# Substitutions in a minibinder against major strawberry allergen Fra a 1-2-like

The target is the major strawberry allergen Fra a 1-2-like protein from Malania oleifera.

Target sequence: MGVMRYSQENTSPVPPARFYRALIRDAHKLVPKLLPAATKSIEILQRVGGAHGTILLICFSDGKQAKHRFDAMDDEKYVCRYTLIEGEVLKSGIESIVYETKFEALADGGSICKRTVEVNATLGAEIQEEEIKASNERAEQLYKAVEAYLLENLTAYA

Starting binder: GPMSDPEIRSLQREIADILAILRSKPPTREEIRKFARLIQRLKESGDPSLPELIEQLERILRFFKRRLAEREAQAAGSGRRRR

Structure prediction before any mutation:
């Protein structure tokens, strides 16, 4: 089993609570609205009290699908961890991809968003760095789209 | 005299435009000063529906002011370590 870890950080004037509610709690409604060229819909297939175990079906605009399972969600610390459990990328020797997103407050009222990706692959599997870069660029695109929305709608998720 | 509704809407659009600039790149001191002036004009409108919006704009202004101060302090420190 091979494990690869990637991380990135962004700062924003948006407070952590607003960003967390939009990007994490309300993603299933907000993402298809903000990025319709990439994401057709996000459906909740299974709800579990406290969000742990909730499964989302992501339907991409190219007709492909993925499923994410929420593993942990902490609304007080603005932390969410979720796992890709079904998707095209898992056919290439990747057993799972685990994402973690954490928002921390800045002294000036803004936030730092710390995102990590852990790729768990079958021993000997080859992971293309271009696929990792493309995934990172899509995550950055989403982050920026949500930030723009929150700055254009200053009372949303307050 | 008090601002008319079209003037308030125009001011809000100017604020949205400057916010797009401030978030797209490290903003200049003059861009931050423009943002501050626009917020002040919005405050002077006296519109009772705007206090929550104005409070959020003022938080955003503080964020960009602090980031500018940090960049200027780093530039001054880097200049002292010339090679």
């Amino acid at each position: 089993m091979g494990v690869m870890r990637y991380s990135q950080e962004n700062t924003s004037p948006v407070p952590p609570a607003r960003f967390y509610r939009a990007l994490i709690r309300d993603a299933h409604k907000l993402v298809p609205k903000l990025l319709p060229a990439a994401t057709k819909s996000i459906e909740i297939l299974q709800r579990v009290g406290g969000a742990h175990g909730t499964i989302l079906l992501i339907c991409f605009s190219d007709g492909k699908q993925a499923k994410h399972r929420f593993d942990a969600m902490d609304d007080e610390k603005y932390v969410c961890r979720y796992t890709l459990i079904e998707g095209e990328v898992l056919k290439s020797g990747i057993e799972s991809i685990v994402y973690e997103t954490k928002f921390e407050a800045l002294a000036d009222g803004g936030s730092i968003c710390k995102r990590t990706v852990e790729v768990n692959a079958t021993l000997g599997a080859e992971i293309q760095e271009e696929e990792i870069k493309a995934s990172n660029e899509r995550a950055e695109q989403l982050y920026k789209a949500v930030e723009a929305y929150l700055l254009e709608n200053l009372t949303a998720y307050a | 005299g008090p601002m008319s509704d079209p003037e308030i809407r125009s001011l809000q659009r100017e604020i949205a435009d400057i916010l797009a600039i401030l978030r797209s790149k490290p903003p200049t001191r003059e861009e931050i000063r423009k943002f501050a002036r626009l917020i002040q004009r919005l405050k002077e409108s006296g519109d009772p529906s705007l206090p929550e919006l104005i409070e959020q704009l003022e938080r955003i202004l503080r964020f960009f002011k602090r980031r500018l101060a940090e960049r200027e302090a780093q530039a001054a420190g880097s200049g002292r370590r010339r090679r």

All structures and changes in binding described here come from computation, not experiment.

## Gln56 to Phe, Arg59 to Thr, Phe63 to Tyr

This candidate ranks better than the starting binder and becomes the reference, the design to build on. All three substitutions lie in binder helix 3. Gln56 hydrogen-bonds to the backbone of target Leu154; Phe56 trades that bond for packing against target Val14, Pro15, Arg18, Leu151 and Leu154, a largely nonpolar patch that plausibly suits a ring. Thr59 meets target Gly109, and Tyr63 reaches target Thr11. Binder Arg62 also gains a hydrogen bond to the backbone of target Asp108. No single substitution can take the credit.

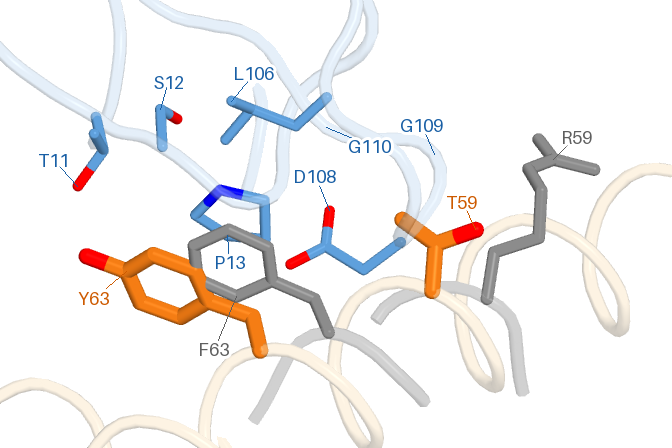
Phe63 to Tyr and Arg59 to Thr near target Thr11 and Gly109, with old side chains gray, new ones orange and target residues blue. Throughout, dashed lines are the polar contacts of just the one model drawn; the text counts only contacts that most of the models share.

## Phe56 to Asn, Thr59 to Asn

Predicted affinity falls sharply, so the reference stays. Asn56 restores the backbone bond to target Leu154 but gives up the ring's packing, while Asn59 loses target Gly109. One hydrogen bond seems a poor exchange for that buried surface.

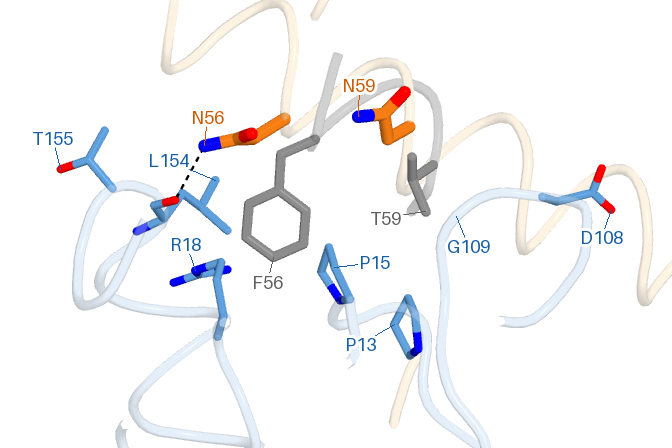
Phe56 to Asn and Thr59 to Asn near target Pro15, Gly109 and Leu154.

## Glu52 to His, Phe56 to Leu, Leu57 to Lys

The candidate is far inferior by the score and is dropped. It cannot be placed reliably on the target, so contacts offer no explanation, though removing the ring is one suspect.

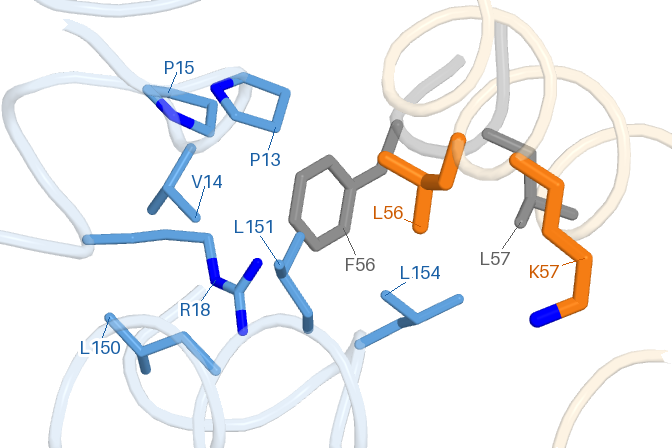
Phe56 to Leu and Leu57 to Lys near target Pro15 and Leu154.

## Leu19 to Ile, Arg67 to Lys

This pair brings a predicted gain and is carried forward. In helix 1, Ile19 rests against target Leu154, just as leucine does. Lys67 grazes target Thr11, whereas arginine has no lasting contact. Nearby, binder Tyr63 gains a hydrogen bond to that threonine's backbone, so the benefit may be indirect.

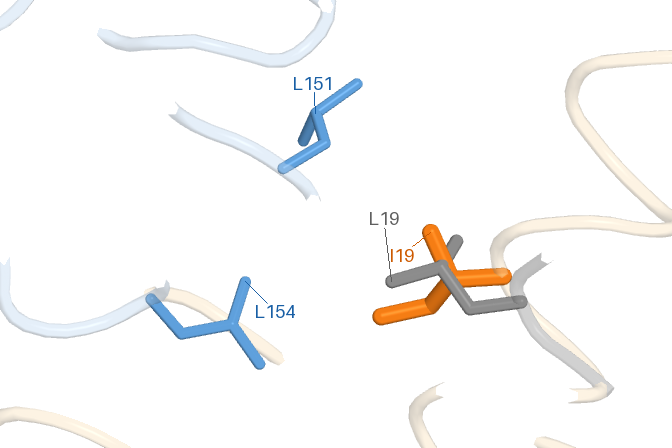
Leu19 to Ile beside target Leu151 and Leu154.

## Ile19 to Leu, Arg66 to Met

A large predicted loss follows, and neither substitution is kept. Leu19 still meets target Leu154, but uncharged Met66 cannot retain arginine's salt bridge with target Asp108. Binder Tyr63 also loses its bond to the target backbone. Both polar losses may contribute.

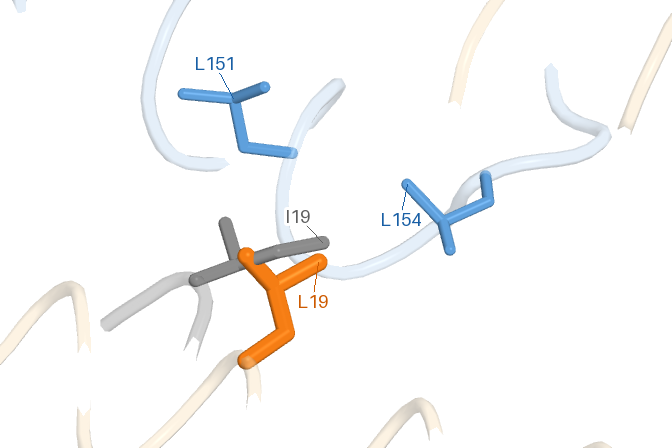
Ile19 to Leu beside target Leu151 and Leu154.

## Ile32 to Val, Phe56 to Asn, Tyr63 to Phe

This candidate ranks far worse than the reference. Position 32, in helix 2, makes no stable target contact either way. Asn56 again swaps broad packing for a backbone bond. Phe63 preserves tyrosine's packing but, lacking the hydroxyl, loses the hydrogen bonds to target Thr11.

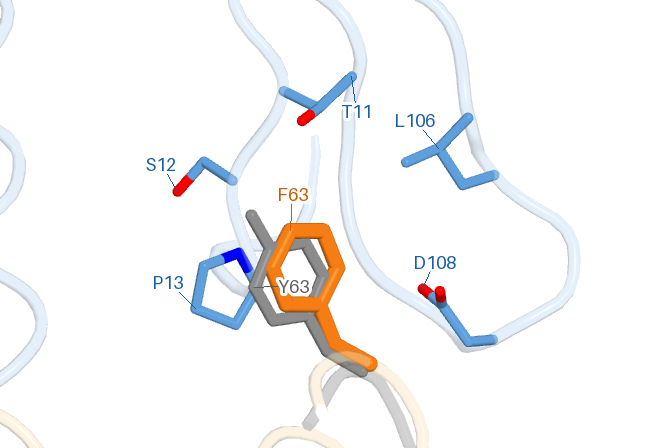
Tyr63 to Phe near target Thr11, Ser12 and Pro13.

## Ile19 to Gly, Arg23 to His, Phe56 to Asn

Predicted affinity drops steeply, leaving the reference unchanged. Gly19 has no side chain to lay against target Leu154. His23 touches target Glu152 without arginine's salt bridge, and Asn56 keeps only target Pro15 and Arg18. Smaller side chains appear to loosen the hold of both helices.

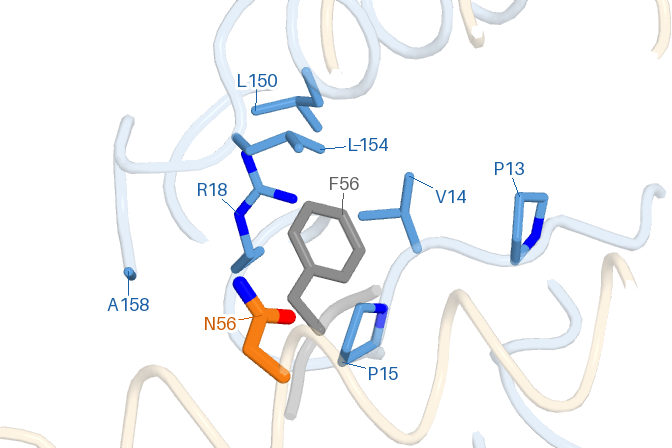
Phe56 to Asn near target Pro15, Arg18 and Leu154.

## Arg23 to Glu, Phe56 to Leu, Thr59 to Leu, Arg62 to Val

By the score, this combination is far inferior and is discarded. No dependable pose emerges. Glu23 might repel target Glu152, the arginine's salt-bridge partner, but that is conjecture.

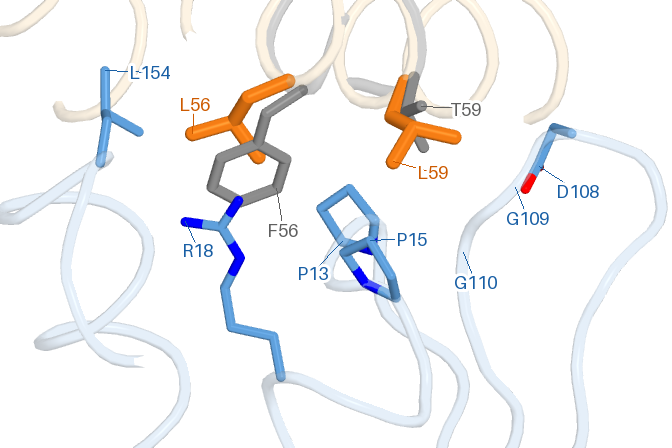
Phe56 to Leu and Thr59 to Leu, laid onto the reference pose near target Pro15 and Gly109.

## Thr59 to Lys, Ile60 to Val

The pair ranks much worse, and the reference stands. Lys59 keeps contact with target Gly109. Val60, a carbon smaller than isoleucine, holds target Pro13 but no longer reaches Leu151. Binder Phe56 also slips from target Val14 and Leu154, suggesting that its fit depends on its neighbors.

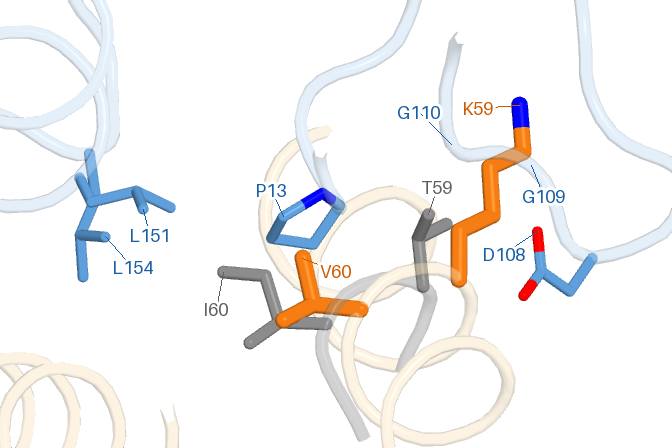
Thr59 to Lys and Ile60 to Val near target Pro13, Gly109 and Leu151.

## Pro51 to Asp, Glu52 to Val, Leu53 to Met, Ser78 to Lys

Predicted affinity rises, and this candidate becomes the reference. The longer Met53 keeps leucine's contact with target Leu154 and adds Thr155. Val52 brushes target Arg18 and Ala158, while Asp51 and Lys78 find no steady partner. Binder Phe56 and Leu57 pick up target Leu151 and Leu154, respectively. Fuller nonpolar packing may explain the gain, although no substitution is tested alone.

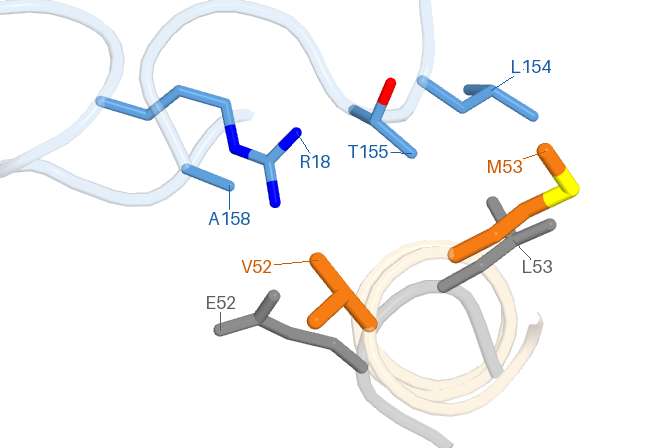
Leu53 to Met and Glu52 to Val near target Arg18, Leu154 and Thr155.

## Phe56 to Met, Thr59 to Lys, Tyr63 to Asn

The predicted loss is large, and the candidate is set aside. Both aromatic side chains at the interface disappear, but the resulting pose is too uncertain to interpret.

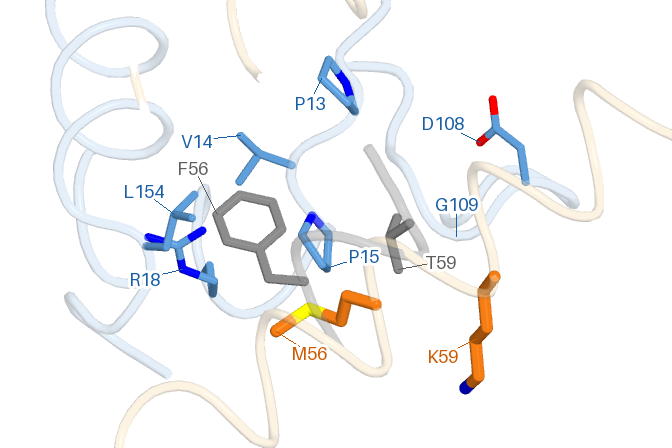
Phe56 to Met and Thr59 to Lys near target Pro15 and Gly109.

## Ile60 to Leu, Arg62 to Phe, Tyr63 to Phe

This set ranks far below the reference and is not kept. It removes the polar side-chain groups facing target Asp108 and Thr11, a possible cause that cannot be checked without a reliable pose.

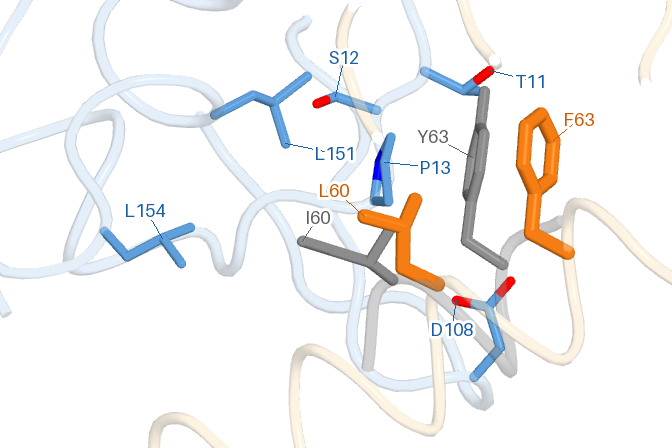
Tyr63 to Phe and Ile60 to Leu near target Thr11, Pro13 and Leu151.

## Tyr63 to Arg, Lys67 to Gln

Predicted affinity falls a long way, so the reference holds. Arg63 still lies against target Ser12 and Pro13 but loses the hydrogen bonds to Thr11, and Gln67 has no lasting contact. A flexible, charged chain seems a poor replacement for tyrosine's ring and hydroxyl.

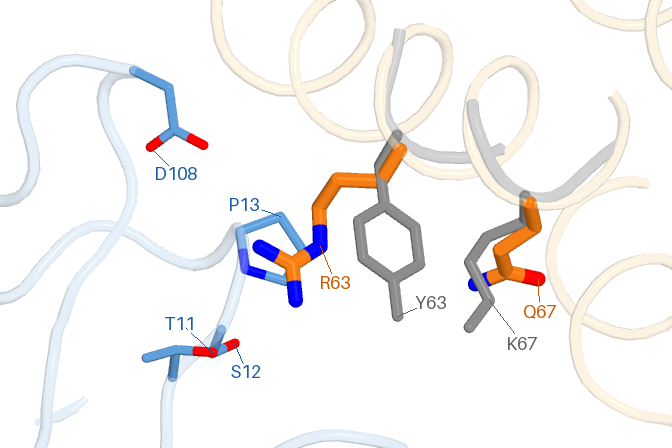
Tyr63 to Arg and Lys67 to Gln near target Thr11 and Pro13, with the old binder laid onto the new pose.

## Arg23 to Met, Phe56 to Tyr

The candidate is inferior by the score and is not adopted. Met23 keeps target Leu151 but trades Ala148 for Pro13 and Glu147. Tyr56 gains target Ala158 while losing Val14, Leu151 and Leu154, perhaps because a hydroxyl is costly to bury there.

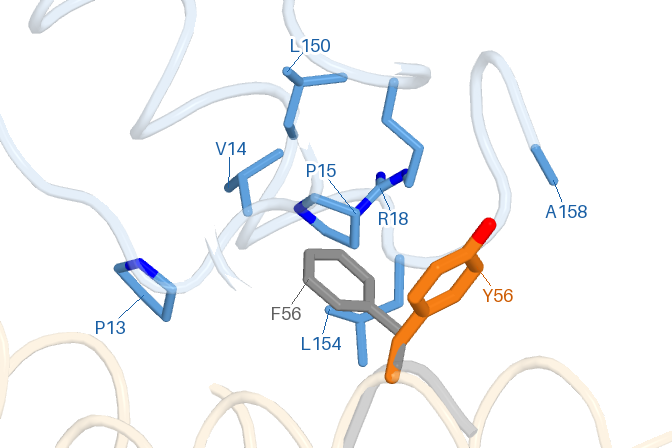
Phe56 to Tyr near target Val14, Leu154 and Ala158.

## Arg23 to Phe, Lys25 to Gly, Ile32 to Val

These substitutions give a large predicted loss and are rejected. The binder shifts, with Phe23 settling on target Lys144 and Ala145 instead of Ala148 and Leu151. Neither Gly25, in a loop, nor Val32 steadily touches the target. Binder Met53, Phe56 and Tyr63 all shed contacts, probably through that shift.

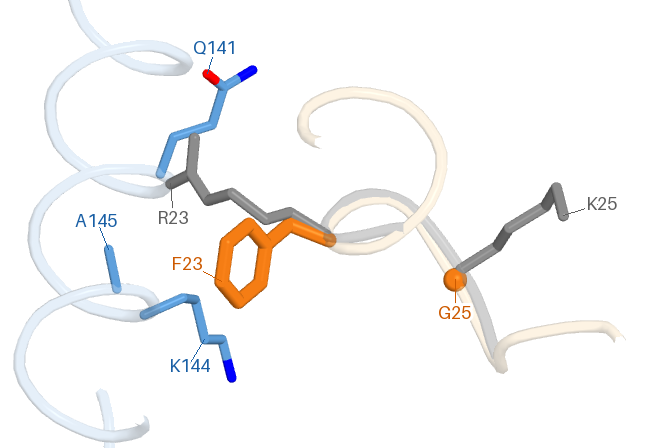
Arg23 to Phe and Lys25 to Gly with target Lys144 and Ala145, the old binder laid onto the new pose.

## What the predictions favor

The best design comes from the candidate that introduces Asp51, Val52, Met53 and Lys78. It inherits Ile19, Phe56, Thr59, Tyr63 and Lys67, ranks far better than the start, and has a confidently predicted interface.

Final binder: GPMSDPEIRSLQREIADIIAILRSKPPTREEIRKFARLIQRLKESGDPSLDVMIEFLETILRYFKRKLAEREAQAAGKGRRRR

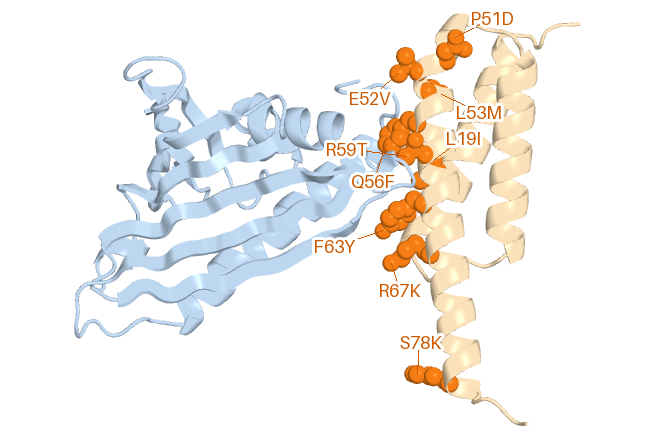
The final complex, with the target pale blue, the binder pale orange and side chains that differ from the start as orange spheres.

The predictions favor a nonpolar face on binder helix 3. Phe56 spans the target patch from Val14 and Pro15 to Leu151 and Leu154, supported by Met53, Leu57 and Ile60. Beside it, they favor polar partners: Tyr63 hydrogen-bonding to target Thr11, compact Thr59 against target Gly109, and Arg62 and Arg66 engaging target Asp108. On helix 1, they favor the long Arg23 against target Ala148 and Leu151.

Every candidate that replaces Phe56, Tyr63, Ile60 or one of these arginines ranks worse, even with a similar side chain. Because substitutions always come in groups, individual roles remain inferred, but the predictions argue against trading ring packing for a lone hydrogen bond, removing the tyrosine hydroxyl, or stripping positive charge from beside target Asp108.